# Designing a minibinder against SixA

The target is SixA, a phosphohistidine phosphatase from an Actinomycetes bacterium.

Target sequence: MSTTKLWVLRHGDAEEPGTKPDAERELTETGLDEARAAGAALKALGAVPDLILASPRVRAQQTATAAAGELGLEFETHQPLSGGFTATDALAVLAGRAGQTVVLIGHMPDLAIVVRDLSGAAVALRTGGLALLRGEGAAFELAVLLRPRETGAIATF

The starting binder, a 93-residue miniprotein: MFGETVDPKTGKILLIAVALEPGKYKLVIRKSPDSEVVVPFGISPKEEAKLEKLAKKAIAEYRELVKKDPKIKEALFEVDLKTGKVELLRVKK

Predicted structure:
């Protein structure tokens, strides 16, 4: 039986707030490395996404570009990820995608709330960090939580 | 538990266990300055015991690989808890 796999990826490390409009803050050099490592880690694990969705904010777009680039895939911009993204929104994305793998690239605290509301698990997601929810229908479990240290190690393959 | 082996003779390792499918784990094993095992969230005691048994086999295989070729730094295994299979997928020097 194929389970549905929902990865959430928090954008990489980004410029400090206060120097430009928040939506325009870019990834740091470290953040770009984190984004590449996240994509390379997914590739090394054999976690090939059927769909990659990213928040319209620049730092999430840059994360998606780097991560999807490592996977040899493209991504789509998904406006609801920009803020206020909920577990209901995540389930709407997954509708009709039973057994598929979907990656959502977005922001804290929204992504941690999605993880909590779908799985019951309370997590702190680092910039460039990944979490995997596995499930069927609306019932999910948190299966994987990776920090940049783990994605970096996995990415070397 | 998984981290029982910090063996100075064979070096310290980092082991990361990731399950994309229930009962099937990718194990990343690499040389590391500190021995550490990163385990899945929410794993049941029964599943953890099965995983630990197979992970010990993978670690032993990794150590033999490194003994034969010290340039090997990292290895990727897949272990299947249902069948008991331990399969080397990739090495990196």
């Amino acid at each position: 039986m194929s389970t549905t796999k929902l990865w959430v990826l928090r954008h990489g490390d980004a410029e400090e707030p206060g120097t430009k409009p928040d939506a325009e803050r870019e990834l740091t050099e470290t953040g770009l490395d984190e984004a590449r490592a996240a994509g390379a880690a997914l590739k090394a694990l054999g976690a090939v996404p059927d769909l990659i969705l990213a928040s319209p904010r620049v730092r999430a777009q840059q994360t998606a570009t780097a991560a999807a680039g490592e996977l040899g895939l493209e991504f789509e911009t998904h406006q609801p990820l920009s803020g206020g993204f909920t577990a209901t929104d995540a389930l709407a994305v997954l509708a009709g995608r039973a057994g598929q793998t979907v990656v959502l690239i977005g922001h804290m605290p929204d992504l941690a709330i999605v993880v909590r509301d779908l799985s019951g698990a309370a997590v702190a997601l680092r910039t460039g960090g990944l979490a995997l929810l596995r499930g069927e229908g609306a019932a999910f479990e948190l299966a994987v939580l990776l920090r940049p240290r783990e994605t970096g190690a996995i990415a070397t393959f | 538990m998984f981290g029982e082996t910090v063996d100075p003779k064979t070096g310290k390792i980092l082991l990361i266990a990731v399950a994309l499918e229930p009962g099937k784990y990718k194990l990343v094993i690499r040389k590391s300055p500190d021995s550490e095992v990163v385990v899945p969230f929410g794993i049941s005691p029964k599943e953890e015991a099965k995983l630990e048994k197979l992970a010990k086999k993978a670690i032993a295989e990794y150590r033999e690989l490194v003994k034969k070729d010290p340039k090997i730094k990292e290895a990727l295994f897949e272990v299947d808890l249902k069948t008991g299979k331990v399969e080397l997928l990739r090495v990196k020097k």

The site on SixA combines the helical residues A44, L45, R149, E150, A153, I154 and T156 with the strand residues K5, W7, L132, R134, A143, V144 and L145. Loops contribute M1, T3, G46, A47, R147 and F157.

However plausible they look, all structures and binding effects here are predictions, not measurements. Each variant is built on the best design so far, the incumbent, and compared with it. The first incumbent is the starting binder, which the model cannot place on the target with confidence.

## The binder's strands and the loop after strand 1

The model's output for L76->I, in the binder's fourth strand, is essentially unaltered binding. The replacement moves a branch in the side chain while keeping its size and hydrophobicity. Neither version docks convincingly, so there are no contacts to compare, and the starting binder stays.

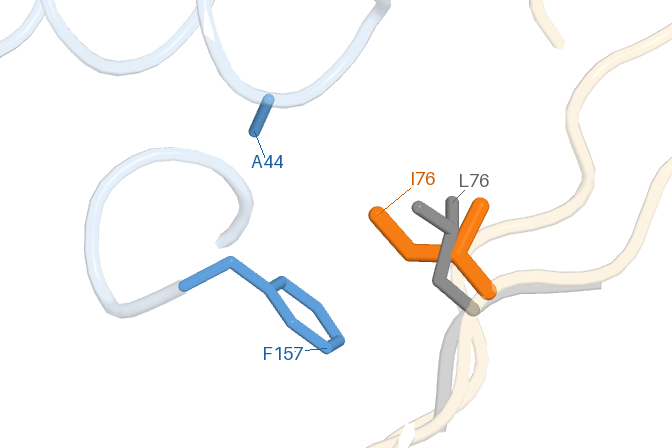
The binder's L76->I near target A44 and F157, with the old side chain gray, the new one orange and target residues blue. Throughout, dashed lines are the polar contacts of just the one model drawn; the text goes by what most predictions agree on, which may be fewer bonds.

Modeling suggests that with R90->H, in strand 5, the binder retains about the same affinity. A long, positive side chain becomes a shorter, mostly neutral ring, but the complex remains uncertain and the variant is set aside. A tie between two poorly placed designs says little about what a position needs.

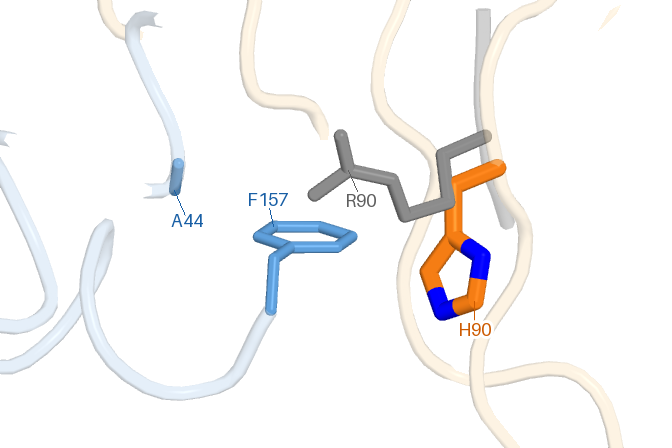
The binder's R90->H near target A44 and F157.

A19->P and R30->K, placed together in the incumbent, appear favorable to predicted binding. A defined complex now emerges. Binder P19, in the loop after strand 1, rests against target A143 and forms a backbone hydrogen bond to target R134. Binder K30, in strand 2, hydrogen-bonds to target T156 and the backbone of A153. Proline may steady the loop by restricting its backbone, although this pair cannot tell us which replacement deserves the credit. Both are carried forward.

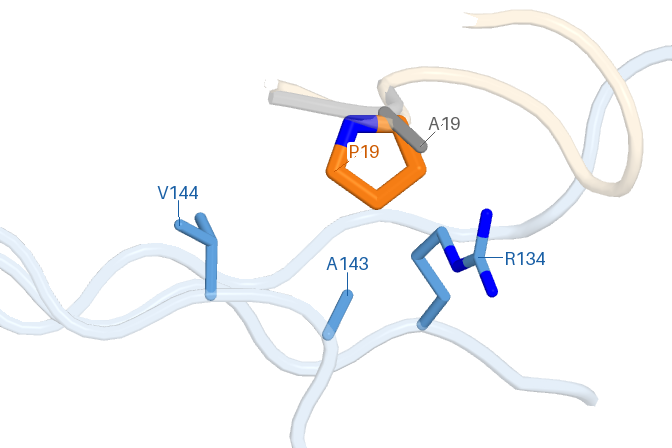
The binder's A19->P with target R134, A143 and V144.

Benchmarked against this new incumbent, L76->A ranks far lower for predicted binding. Binder L76 lies against the aromatic ring of target F157, and with alanine there the model no longer settles on a complex. The likely lesson is that this position needs enough hydrophobic reach to cover the ring. Leucine stays.

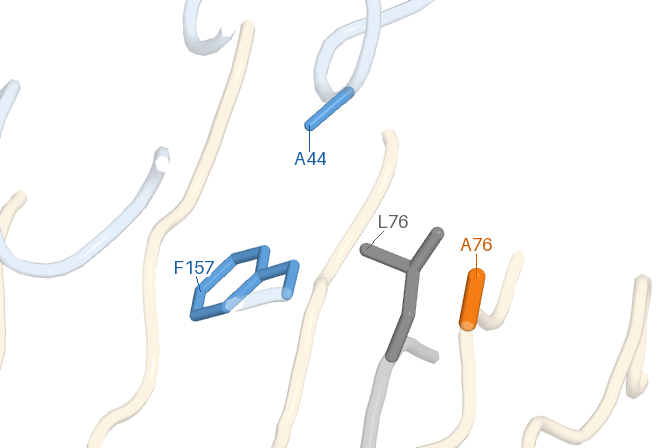
The binder's L76->A near target A44 and F157.

For V18->F, in strand 1, the prediction is greatly reduced binding. Binder V18 sits against target L45, whereas the phenylalanine variant has no reliable placement. Both side chains are hydrophobic, so the difficulty is probably fitting a rigid ring into a space suited to valine. The incumbent stands.

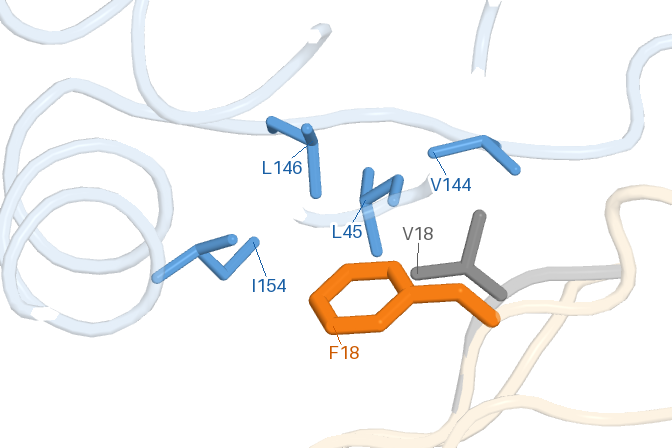
The binder's V18->F with target L45, V144, L146 and I154.

## Around target A143 and F157

With the loop replacement F41->E, the binder is predicted to hold the target more tightly. Binder F41 touches target A121 and L142 and makes a backbone-to-backbone hydrogen bond with A143, while E41 has no lasting target contact. Elsewhere, binder P19 leaves target A143 and binder E21 loses a hydrogen bond to the backbone of target T3, but binder V18 and P19 both gain contact with target V144.

One reading is that releasing this loop lets the neighboring surface seat better. A residue that touches the target is not necessarily helping. E41 joins the incumbent.

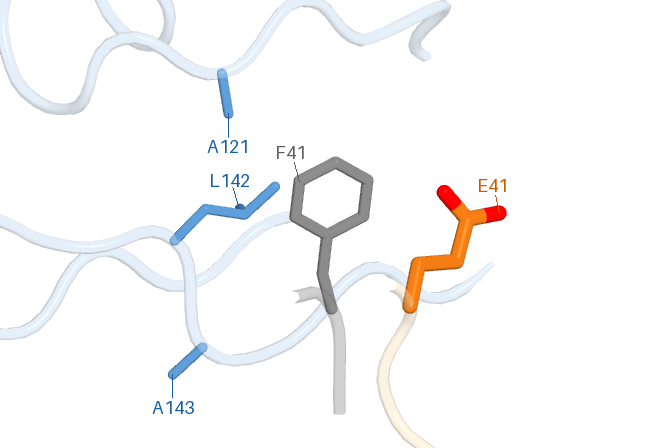
The binder's F41->E with target A121, L142 and A143.

The model's output for E74->A, in strand 4, is greatly improved binding. Binder E74 hydrogen-bonds to target T156 and lies against both T156 and F157. Alanine keeps only the F157 contact, and binder K30 also loses its hydrogen bond to the backbone of target A153.

Lost bonds do not explain a gain, but the surroundings suggest a reason. A carboxylate is costly to strip of water beside a hydrophobic ring, and a methyl group avoids that cost while taking little room. A74 is carried forward.

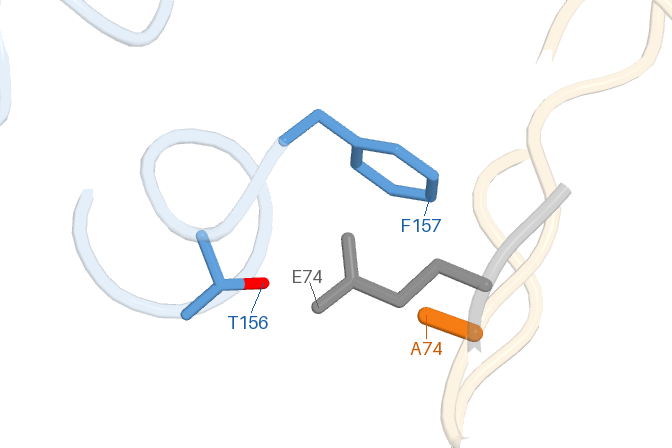
The binder's E74->A with target T156 and F157.

Modeling suggests that with L20->Y and R90->Y together, the binder loses much of its affinity. In the incumbent, the loop residue L20 nestles among target W7, L45 and A47, while binder R90 lies along target F157. With both tyrosines present, the docking becomes uncertain. A larger ring with a polar hydroxyl may fit badly in the hydrophobic space that leucine fills, but either replacement could be responsible. Neither is kept.

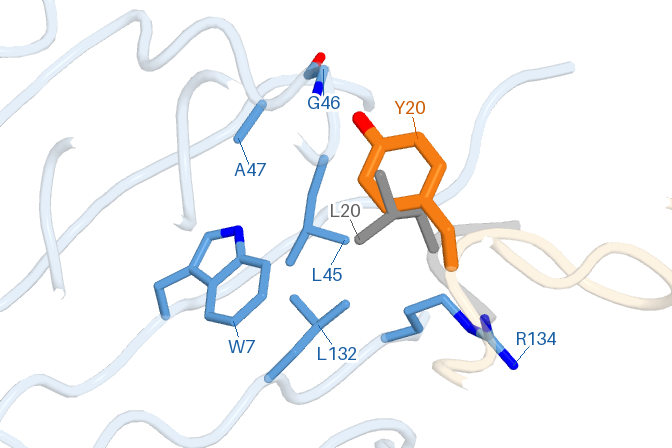
The binder's L20->Y with target W7, L45, G46, A47, L132 and R134.

## Around target K5, E150 and L45

Placed in the incumbent, the loop replacement E21->F appears strongly unfavorable to predicted binding. Binder E21 lies against target K5, forms a salt bridge with it, and makes a backbone hydrogen bond to target R134. Phenylalanine preserves the K5 contact and the backbone bond but cannot pair with the charge. Binder V18 and P19 also leave target V144, while binder P40 gains contact with target A143. The salt bridge may therefore help position the whole loop, and glutamate stays.

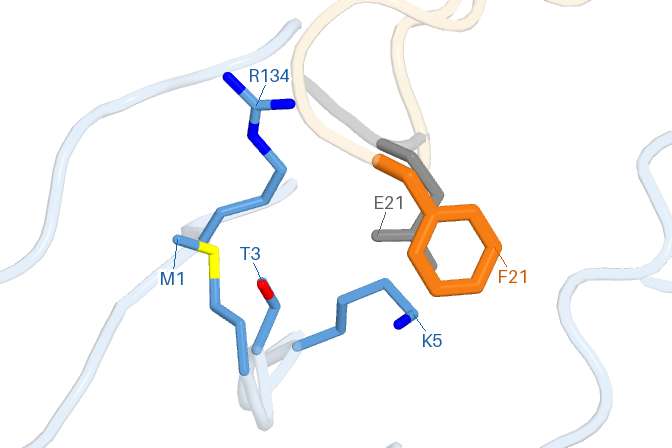
The binder's E21->F with target M1, T3, K5 and R134.

Compared with the incumbent, I16->Y in strand 1 ranks far lower for predicted binding. Binder I16 meets target E150 and I154 on a helix. Tyrosine still touches E150 but trades I154 for A153, and binder V38 loses its own contact with target E150. The ring plausibly sits less snugly against the helix, and the variant is dropped.

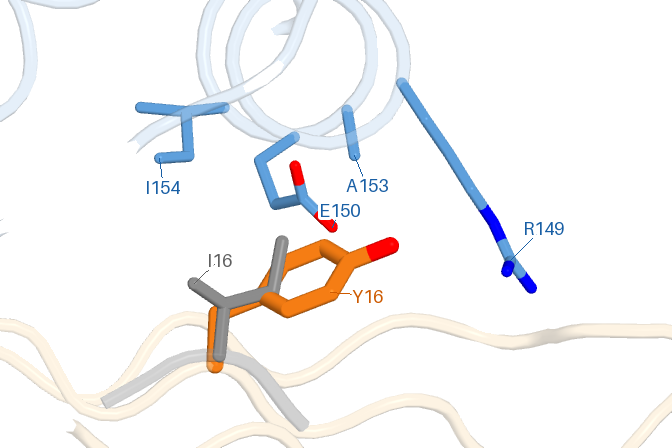
The binder's I16->Y with target R149, E150, A153 and I154.

For I16->F, the prediction is also sharply reduced binding. Phenylalanine keeps the contacts with target E150 and I154 and adds A153, so contacts alone do not account for the result. Since this ring has no hydroxyl, aromatic bulk or shape is the more likely problem shared by the two variants. Isoleucine remains.

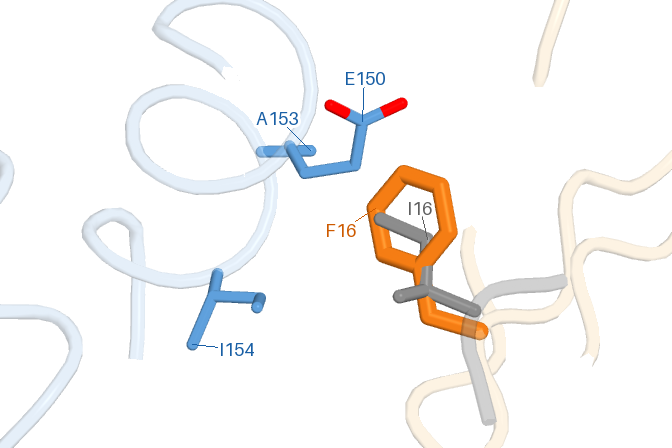
The binder's I16->F with target E150, A153 and I154.

With V18->I and E36->V together, the binder is predicted to hold the target much more loosely. Binder I18 reaches target L45 and V144 just as valine does, though binder P19 slips off V144. In strand 3, binder E36 forms a salt bridge with target R149, which V36 only grazes. Losing the charge pair is a reasonable suspect, as is crowding from the larger residue at 18. The pair does not separate them, and both are discarded.

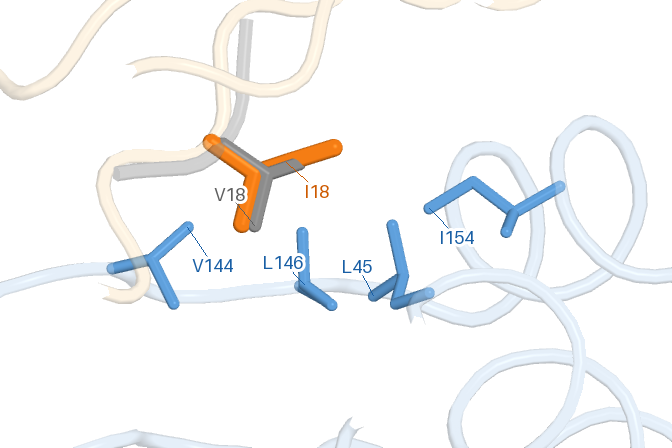
The binder's V18->I with target L45, V144, L146 and I154.

The model's output for K26->M with V91->L is severely impaired binding. Binder K26, in strand 2, lies against target L45 and hydrogen-bonds to its backbone. Methionine keeps the nonpolar contact but has no amino group to donate that bond. In strand 5, binder V91 just brushes target F157, and L91 makes no persistent target contact. The missing hydrogen bond may matter, though its effect is not isolated. The incumbent is unchanged.

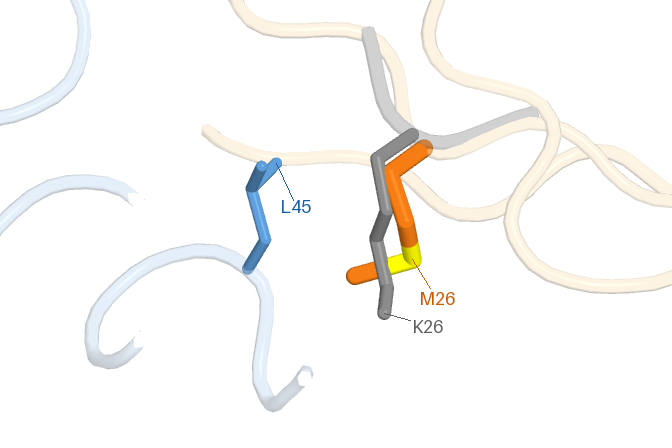
The binder's K26->M with target L45.

## Beside target R134 and F157

Modeling suggests that with P19->A, which restores the starting residue, the binder loses affinity. Alanine retains the backbone hydrogen bond to target R134 but loses proline's contact with target V144. Binder E21 also loses its backbone bond to R134, while binder E41 picks up contact with target L142. This variant isolates the proline and shows that it contributes in the present design, probably by both covering V144 and shaping the loop. P19 stays.

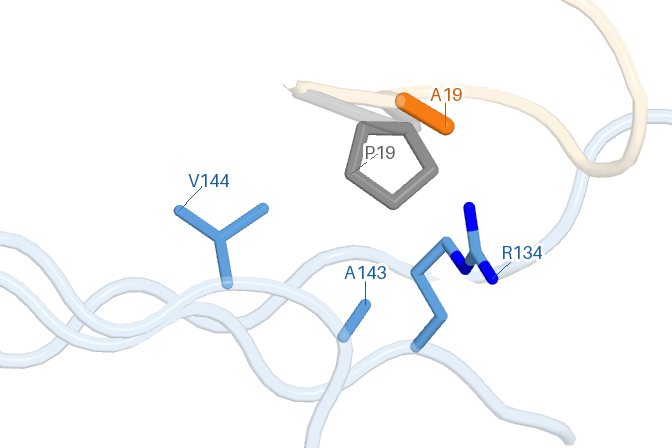
The binder's P19->A with target R134, A143 and V144.

Together, A74->L and R90->M appear highly unfavorable to predicted binding. Both binder positions touch target F157 before and after, and the only contact lost is the nonpolar one between binder E21 and target K5. That leaves the size of the drop largely unexplained. Position 74 may prefer a small residue, which would agree with alanine outperforming glutamate, but the loss of the arginine could equally matter. Neither replacement is adopted.

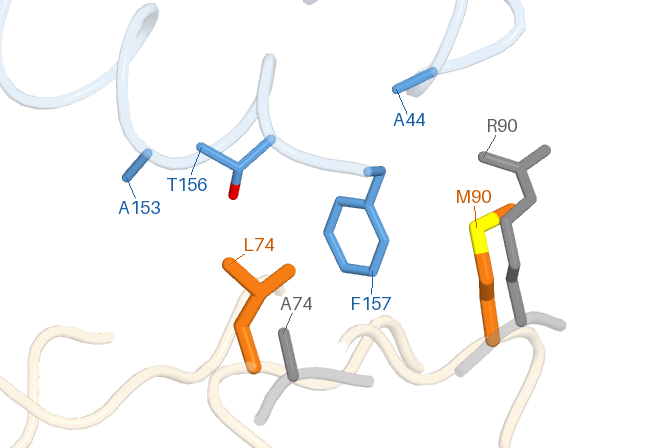
The binder's A74->L and R90->M with target A44, A153, T156 and F157.

Benchmarked against the incumbent, E21->S with V28->I ranks far lower for predicted binding. Binder S21 keeps the backbone bond to target R134 but loses both the salt bridge and the nonpolar contact with target K5. Binder V18 and P19 again leave target V144. In strand 2, binder I28 meets target I154 and F157 as valine does. The resemblance to E21->F points toward the missing negative charge, although crowding at 28 cannot be excluded. The incumbent stands.

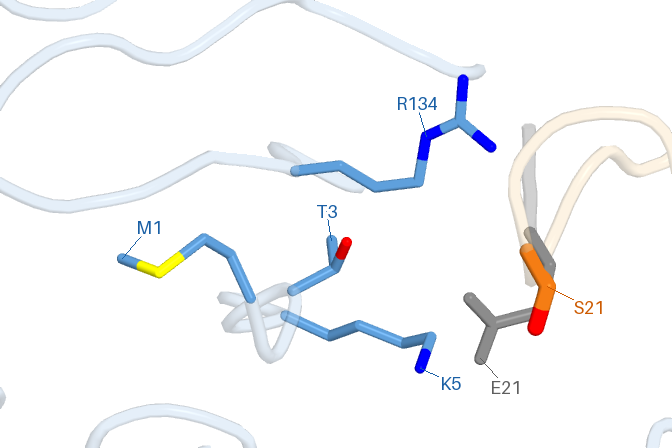
The binder's E21->S with target M1, T3, K5 and R134.

## The whole interface

The best design carries A19->P, R30->K, F41->E and E74->A. It ranks far above the starting binder for predicted binding, and its interface is modeled with confidence.

Final sequence: MFGETVDPKTGKILLIAVPLEPGKYKLVIKKSPDSEVVVPEGISPKEEAKLEKLAKKAIAEYRELVKKDPKIKAALFEVDLKTGKVELLRVKK

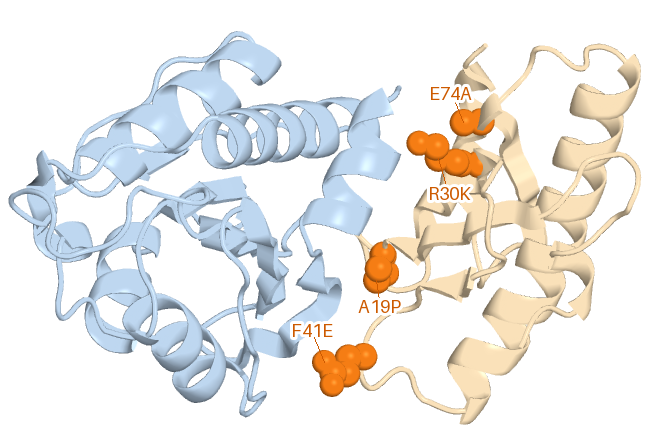
The final complex, with the target pale blue, the binder pale orange and the side chains that differ from the start as orange spheres.

The predictions favor a closely fitted hydrophobic surface built from aliphatic side chains. Binder I16 meets target E150 and I154, V18 covers L45 and V144, and L20 sits among W7, L45 and A47. Target F157 is surrounded by binder V28, A74, L76, R90 and K92, with leucine preferred over alanine at 76 and alanine over glutamate at 74.

Around this surface, the predictions favor proline at binder position 19, beside target R134 and V144, and glutamate at 21 to pair with target K5. Binder E36, paired with target R149, and binder K26, bonded to the backbone of target L45, also seem worth keeping, though each is replaced only alongside another residue.

The predictions argue against aromatic rings at binder positions 16 and 18, and more tentatively at 20. They also disfavor shortening L76 to alanine, removing the charge at 21, and keeping phenylalanine at 41, where a glutamate that stays clear of the target does better.